The target is a putative response regulator receiver protein from Leptospirillum.

Target sequence: MPLDSETLPMSASQKNRKKILVVEDDVVALDLLEEILKKGGFAVSVSQSAEEAIAHLDREEASLILTDLRMPGRSGMDLLRSIKKDHPDLPVIILTAFGDEHLWVEALSLGAIDLIPKPFKKQEIIEVVQRTLDAIGRSPSGHLKQSPPGNTD

Starting nanobody, numbered sequentially along the chain: EVQLVESGGGLVQPGGSLRLSCAASGFTISDAWVSWVRQAPGKGLEWIGRIDDEGDLKYNPSLESLVTISRDNSKNTLYLQMNSLRAEDTATYYCARLLNPRSDDPDSRRLYWGQGTTVTVSS

Structure prediction before any mutation:
């Protein structure tokens, strides 16, 4: 049987993948997140600190940032402030521990677009990232989201 | 499906009091972490406080003397009592169901927001 589905070069398809920058100081969690997102069809860059993430964005574009809230040195909150100053249209999703609910509200007020609880599930990561990218593709700007429209369908 | 419906907002004079309600459906309020959040015109969201699934309360320290959160499990309803209201308390008030880390239910691991109820404190 002929294999007329012989693979095309991957470069063009891979060049069009959305790039996710993952910021997480825990190397084990970082490696897991990278694996999850790559299997979800995303290109992934990684950083272990807020400082490294900022430096990365000076060199390379990203379509979305996924960052831990609590990190040694500069926090994910500090990173969020910096990103919204220098890259106001770049969506930021926060990974957050349970019990930080006042920090959740603060992050949303500063321009975080969504939150993912730790410990996370693989499907949660993929779904939140994809949902965010789909919503941004419809919006003409990256203005701060306040509350969603009513969820009373 | 999860719904949160706030009510009880309106016009109140400075120094007055108001009690807001949030009727929950699609989940049992005593199994959840539920919170009040407000947004003054042109400002960001401000967390007021929450009650968790064990009944424990936590408040924003700057608002703790002005507000009391309670719930009525038989009515599946969350309340916010506000006293000594000031013009700066003018805002839209939302209730929210927070993440429950003890739940394996994917729906319980999502934030849900109500539509909000507007409080105007004015002479």
């Amino acid at each position: 049987m002929p294999l007329d589905s012989e693979t095309l070069p991957m470069s063009a398809s891979q060049k069009n993948r959305k790039k996710i920058l993952v910021v997480e100081d825990d190397v084990v969690a970082l490696d897991l997140l990278e694996e999850i997102l790559k299997k979800g069809g995303f290109a992934v860059s990684v950083s272990q600190s807020a400082e490294e993430a900022i430096a990365h964005l000076d060199r390379e574009e990203a379509s979305l940032i996924l960052t831990d809230l609590r990190m040694p040195g500069r926090s994910g909150m500090d990173l969020l402030r910096s990103i919204k100053k220098d890259h106001p249209d770049l969506p930021v999703i926060i990974l957050t521990a349970f019990g930080d609910e006042h920090l959740w509200v603060e992050a949303l007020s500063l321009g975080a677009i969504d939150l993912i609880p730790k410990p996370f599930k693989k499907q949660e990561i993929i779904e939140v990232v994809q949902r965010t990218l789909d919503a941004i593709g419809r919006s003409p700007s990256g203005h701060l989201k306040q509350s969603p429209p009513g969820n009373t369908d | 499906e999860v719904q949160l419906v706030e009510s009880g907002g309106g016009l109140v004079q400075p120094g007055g009091s108001l009690r807001l309600s949030c009727a929950a459906s699609g989940f049992t309020i005593s199994d959840a972490w539920v919170s009040w959040v407000r947004q003054a015109p042109g400002k960001g969201l401000e967390w007021i406080g929450r009650i968790d699934d064990e009944g424990d309360l936590k408040y924003n320290p700057s608002l703790e003397s002005l507000v009391t959160i309670s719930r009525d499990n038989s009515k599946n309803t969350l309340y916010l009592q506000m006293n000594s209201l000031r013009a700066e308390d003018t805002a839209t008030y939302y209730c929210a169901r927070l993440l429950n880390p003890r739940s394996d239910d994917p729906d319980s691991r999502r934030l849900y927001w109500g539509q909000g109820t507007t409080v105007t404190v004015s002479s």

Every effect on binding described here comes from a computed score of a modelled structure, and none from an experiment.

The first mutant carries N100Y and P101I in the binder's CDR3, and is predicted to be deleterious. Asn100 has no stable partner on the target, while Pro101 rests against target Phe98. The mutant cannot be placed reliably, so its new contacts are unknown, and the starting design remains the baseline.

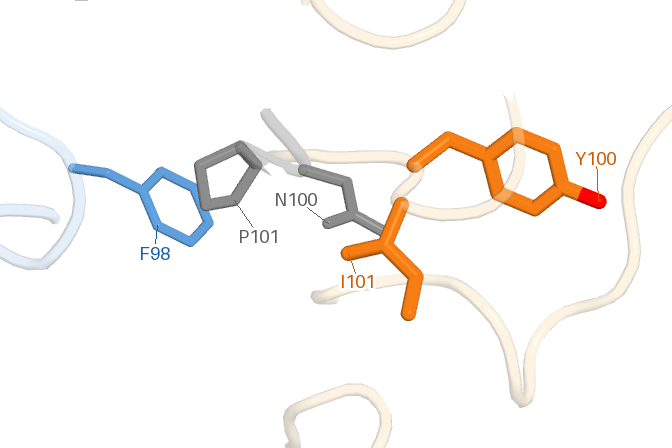
N100Y and P101I overlaid on the baseline pose near target Phe98, with old side chains gray, new ones orange and target residues blue. The close-ups each come from a single predicted structure, whose polar contacts are dashed; the text counts only contacts that most of the models share.

With R109F and Y112S, predicted binding is reduced. Binder Tyr112 makes no lasting contact, but Arg109 lies against target Pro117 and Lys121, hydrogen-bonds to the Pro119 backbone and forms a salt bridge with Glu124. Phenylalanine can supply neither polar interaction, a possible cost, although no dependable pose emerges to show it.

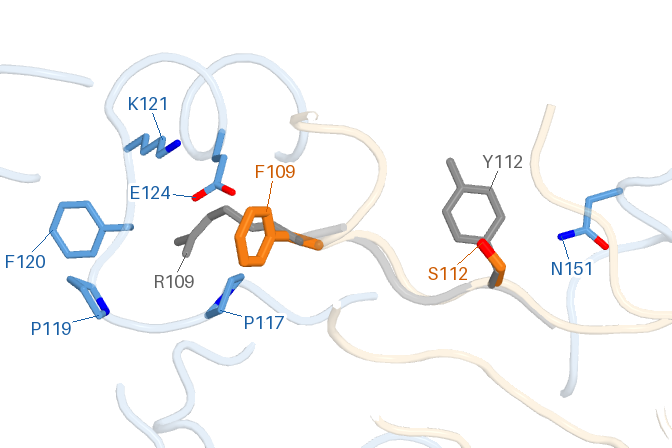
R109F and Y112S overlaid on the baseline pose, with target Pro117, Pro119, Lys121 and Glu124.

P101Y with R109K is inferior by the score. Lysine keeps the positive charge that suits target Glu124, yet the binding geometry becomes uncertain. Either charge alone cannot replace arginine, or exchanging the proline on target Phe98 is costly, or both.

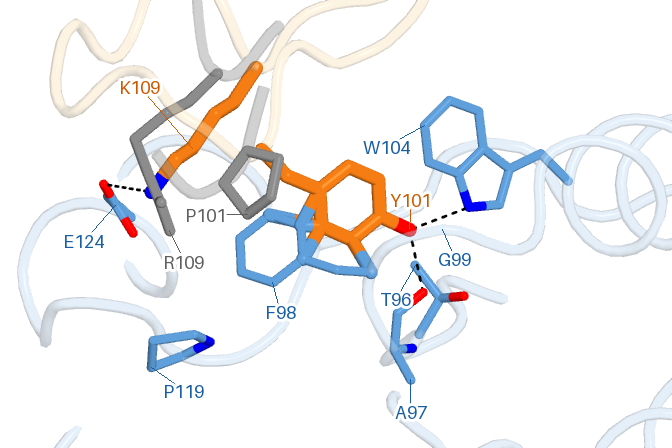
P101Y and R109K with target Phe98, Trp104, Pro119 and Glu124.

Combining L99V and P101M reduces predicted binding. The binder's original leucine touches target Trp104 and Pro117, and its proline touches Phe98. Both replacements are hydrophobic but no reliable pose results, suggesting that this nonpolar patch also demands a particular shape.

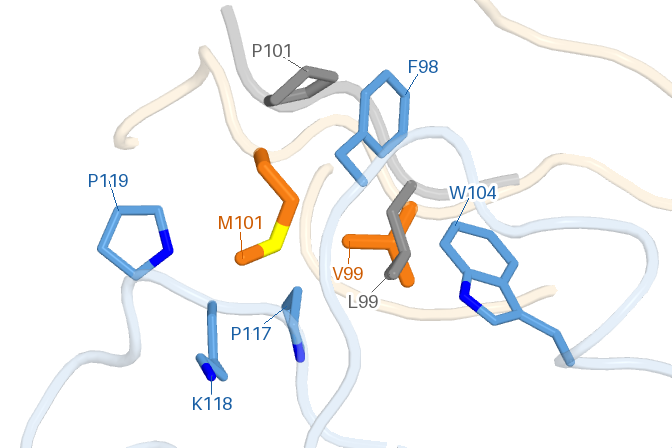
L99V and P101M overlaid on the baseline pose, with target Phe98, Trp104 and Pro117.

The triple mutant D104W, R109W, Y112E is predicted to be deleterious. In the baseline, binder Asp104 has a backbone hydrogen bond with target Lys121, which Arg109 also touches. The mutant's placement is unresolved, but two tryptophans may fit this charged region poorly, and neither can form the salt bridge to target Glu124.

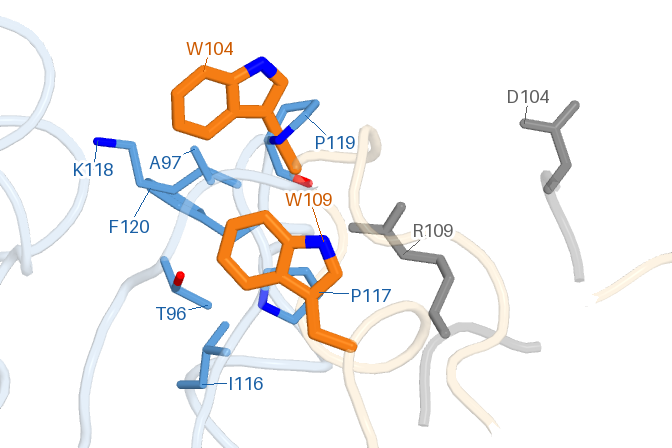
D104W and R109W overlaid on the baseline pose, with target Pro117, Lys118, Pro119 and Phe120.

P101M, R109L and Y112D together score as inferior. This mutant gives up both the proline on target Phe98 and the arginine paired with target Glu124. Without a trustworthy structure or single mutants, their effects cannot be separated.

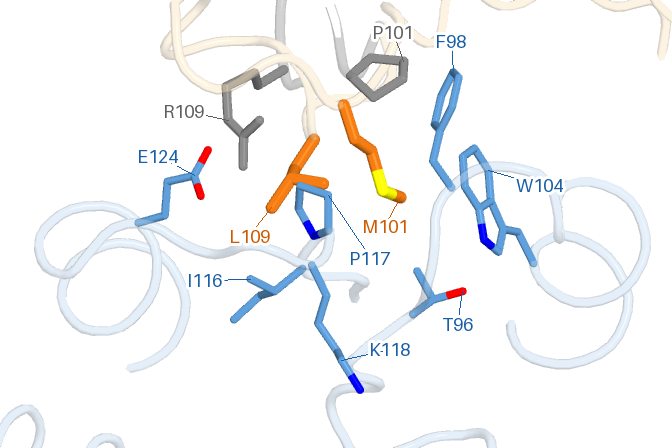
P101M and R109L overlaid on the baseline pose, with target Phe98, Pro117 and Glu124.

For L99I plus P101V, predicted binding is reduced. The residues facing target Trp104, Pro117 and Phe98 stay nonpolar, but both now branch next to the backbone. That could alter the CDR3 conformation, though the modelled complex is too uncertain to tell.

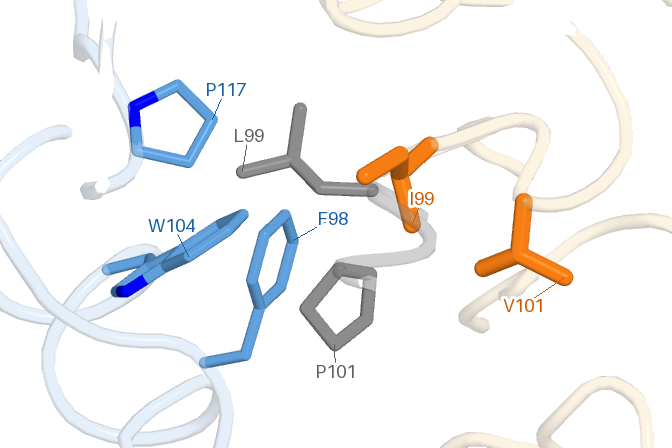
L99I and P101V with target Phe98, Trp104 and Pro117.

W33Y, R50Y and L98Y, one in each CDR, are predicted to be neutral together. Binder Tyr33 keeps target Glu101 but loses Phe98, Tyr50 gives up the salt bridge to Glu101, and binder Trp47 also parts from that glutamate. In return, binder Tyr98 retains target Glu101 and Trp104 and adds a hydrogen bond to Thr96. Binder Ala96, Pro101 and Arg102 pick up target Trp104, Pro117 and Phe98, respectively. Gains and losses seem to cancel, and the baseline is still the starting design.

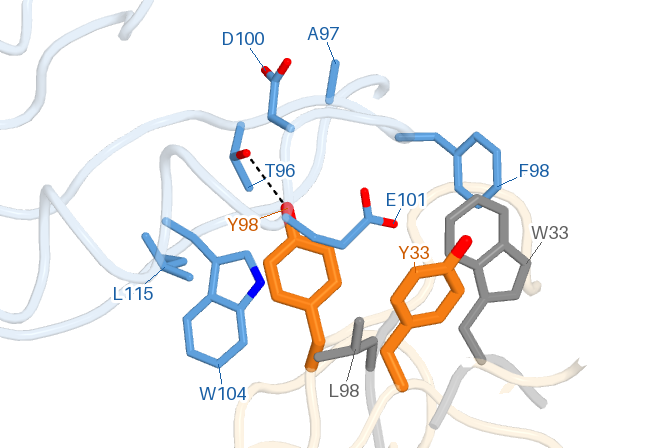
W33Y and L98Y with target Thr96, Phe98, Glu101 and Trp104.

Pairing L98F with R109S improves predicted binding. Binder Phe98 keeps the leucine's contacts with target Glu101 and Trp104 and also reaches Val105. Ser109 replaces the arginine's whole network with a hydrogen bond to target Glu124, and binder Arg50 stops packing against target Glu101. The aromatic ring may cover the helix better while serine preserves a polar link, but neither mutation is tested alone. Both enter the baseline.

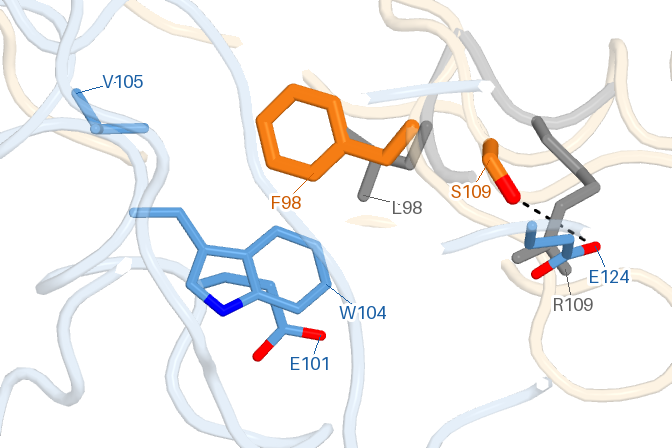
L98F and R109S with target Glu101, Trp104, Val105 and Glu124, the old binder overlaid on the new pose.

The mutant L99P, P106Y, L111V is superior by the score. Binder Pro99 touches target Phe98, Trp104 and Pro117, just as Leu99 does in the current baseline. Where Pro106 only grazes target Glu127, Tyr106 lies against Phe98, Pro117 and Glu124. Val111 trades the leucine's packing on target Leu108, Leu115 and Gln146 for a backbone hydrogen bond with Gln146. A stiffer loop and the tyrosine's larger surface are both plausible contributors, and all three mutations are carried forward.

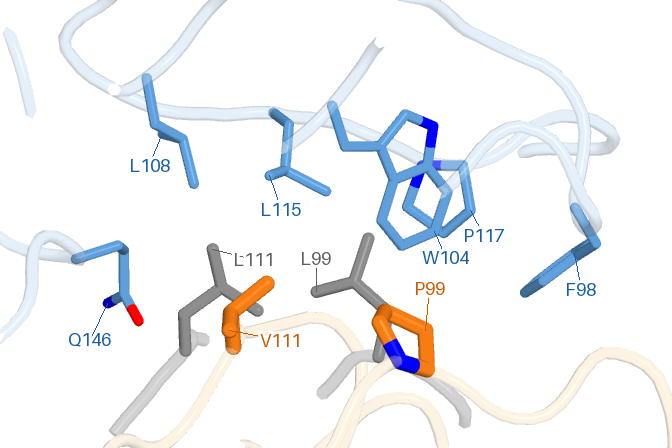
L99P and L111V with target Phe98, Trp104, Leu115, Pro117 and Gln146.

S109A with R110M is predicted to be deleterious. Binder Ser109 touches target Pro117 and hydrogen-bonds to Glu124, whereas alanine only skims the surface. Binder position 110 is marginal with either side chain, so the missing hydroxyl is the likelier cause. A new hydrogen bond from binder Gln39 to target Asn151 apparently does not compensate, and the baseline stands.

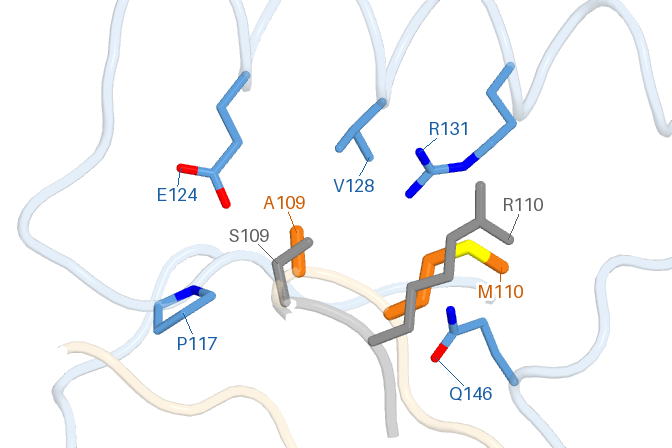
S109A and R110M with target Pro117, Glu124, Arg131 and Gln146.

Predicted binding is sharply reduced by P101S and R110F. Binder Arg110 only brushes target Gln146, so suspicion falls on swapping the rigid proline on target Phe98 for a small, polar serine. The mutant has no credible pose, however, and the phenylalanine could also be disruptive.

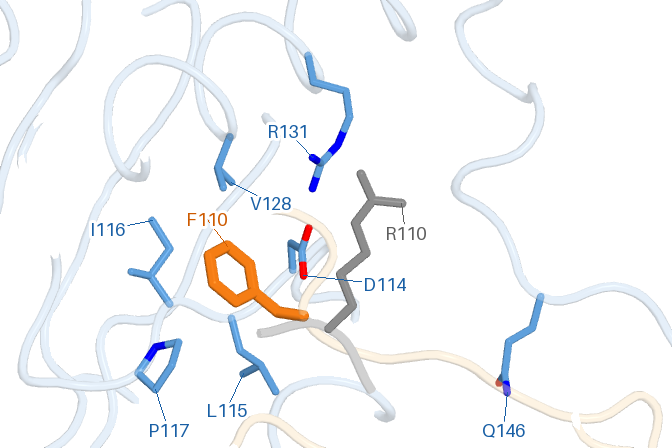
R110F with target Leu115, Val128, Arg131 and Gln146.

P99F and Y106W give a mutant that is inferior by the score. Binder Phe99 holds target Trp104 and Pro117 and adds Leu115, while Trp106 holds target Pro117 and Glu124. Both positions lose target Phe98, which suggests that covering this ring matters more than added bulk.

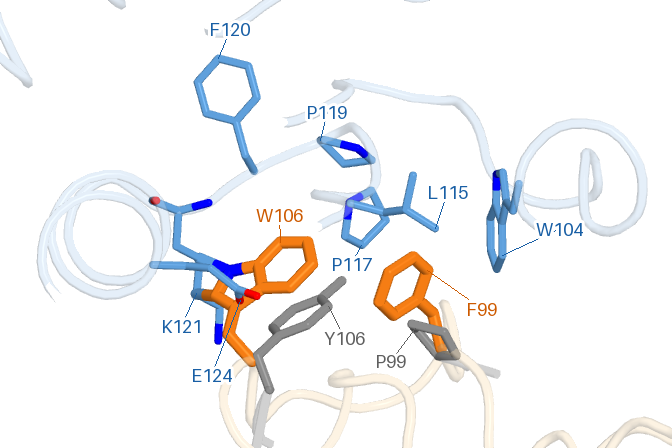
P99F and Y106W with target Trp104, Leu115, Pro117 and Glu124.

The combination of S35R and D104Y is predicted to be strongly deleterious. Binder Ser35, in CDR1, scarcely reaches target Glu101, and Asp104 has its backbone hydrogen bond with target Lys121. An arginine near a glutamate looks attractive, but there may be no room for it. With the placement unresolved, the contacts cannot explain the drop.

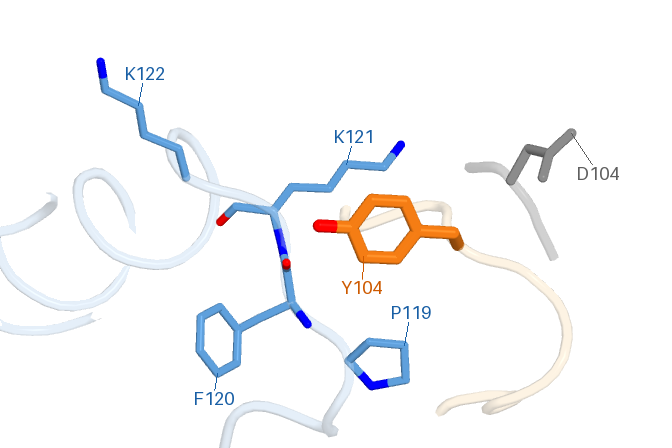
D104Y overlaid on the baseline pose, with target Pro119, Phe120, Lys121 and Lys122.

With S35H, R50Y and P101I, the design is far inferior by the score. The mutations enlarge a small side chain near target Glu101, remove the salt bridge to it and replace the proline on target Phe98. Any of these could contribute, and no reliable structure distinguishes them.

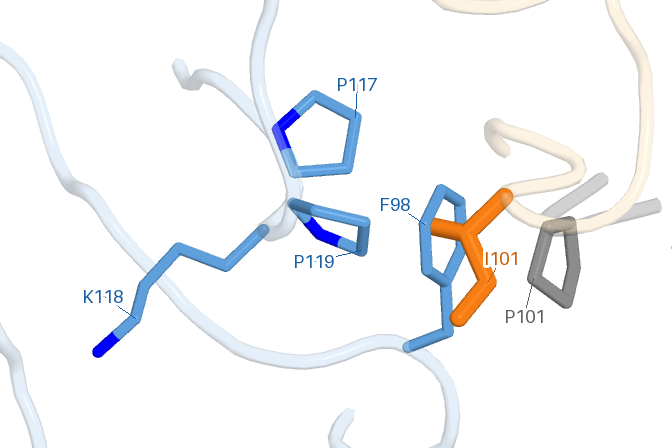
P101I overlaid on the baseline pose, with target Phe98, Pro117 and Pro119.

D56N and D107S leave predicted binding essentially unchanged. Binder position 56, in CDR2, has no persistent contact either way. Ser107 comes just within reach of target Glu124, which Asp107 does not engage, while binder Tyr106 loses its contact with that glutamate. These two negative charges seem to matter little, and neither mutation is kept.

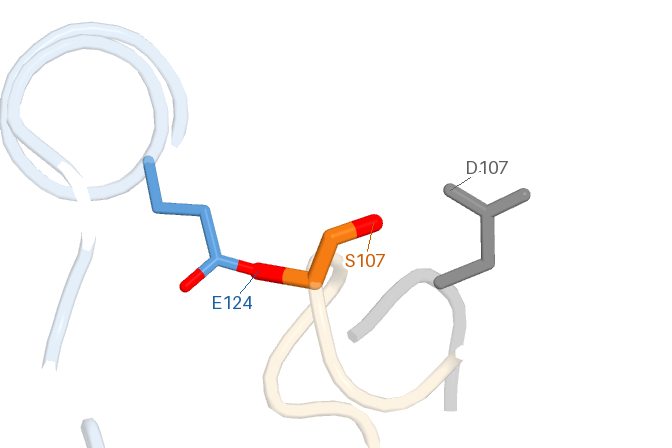
D107S with target Glu124, the old binder overlaid on the new pose.

N100D with D104S is predicted to be beneficial. Binder Asp100 settles against target Phe98, which the asparagine only grazes, and Ser104 lets go of the backbone hydrogen bond with target Lys121. Binder Pro101 gains target Pro117 and Pro119, and Arg102 gains target Phe98. Meanwhile, binder Trp33 loses target Glu101 and Tyr106 loses target Glu124. The loop appears to shift toward the nonpolar patch, which may outweigh the losses. Both mutations join the baseline.

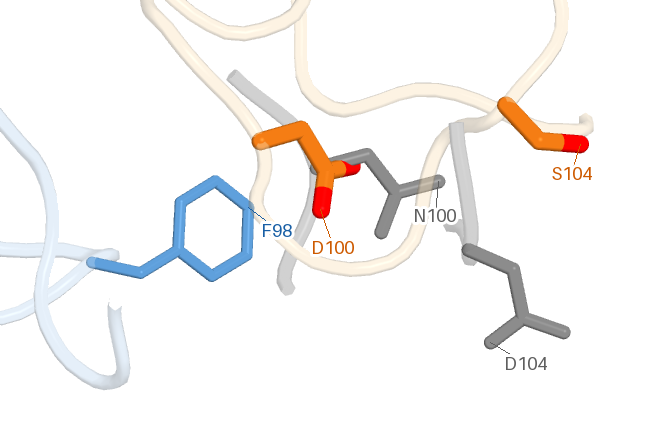
N100D and D104S with target Phe98.

The best design overall therefore carries L98F, L99P, N100D, D104S, P106Y, R109S and L111V. Its predicted binding is greatly improved over the start, with moderate confidence in the modelled interface.

Final sequence: EVQLVESGGGLVQPGGSLRLSCAASGFTISDAWVSWVRQAPGKGLEWIGRIDDEGDLKYNPSLESLVTISRDNSKNTLYLQMNSLRAEDTATYYCARFPDPRSSDYDSSRVYWGQGTTVTVSS

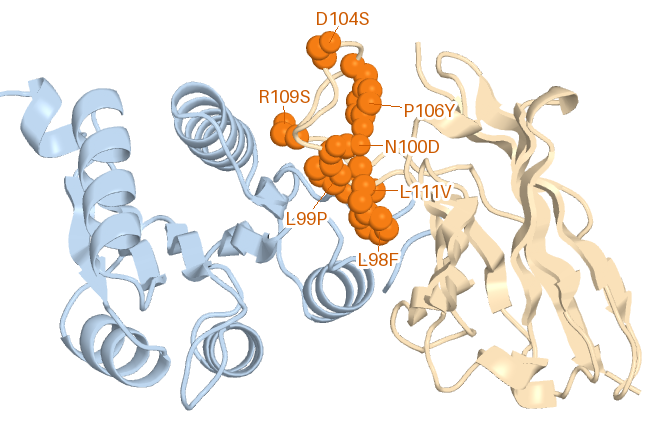
The final complex, with the target pale blue, the binder pale orange and the mutated side chains as orange spheres.

The predictions favor a binder that covers target Phe98, Trp104, Val105 and Pro117 with rings and a constrained CDR3. That means phenylalanine at binder position 98 and prolines at 99 and 101, with Trp33, Asp100 and Arg102 also gathered around target Phe98. Binder Tyr106 arrives in an improved mutant but is not among the final contacts, so its role is uncertain.

Around this patch, the favored contacts are polar. In the final model, binder Arg50 forms a salt bridge with target Glu101, binder Ser108 and Ser109 hydrogen-bond to target Glu124 and Arg131, respectively, and Ser109 and Val111 make backbone hydrogen bonds with target Gln146. The unmutated framework adds hydrophobic and aromatic surface: binder Val37 and Trp47 meet target Val105, while Leu45, Tyr94 and Trp113 meet target Pro148.

On the binder, the predictions disfavor replacing Pro101, putting a nonpolar residue at 109, enlarging Ser35, placing a large aromatic at 104, and enlarging Pro99 and Tyr106 together. All of these trends come from combined mutations, so none establishes the effect of a single position.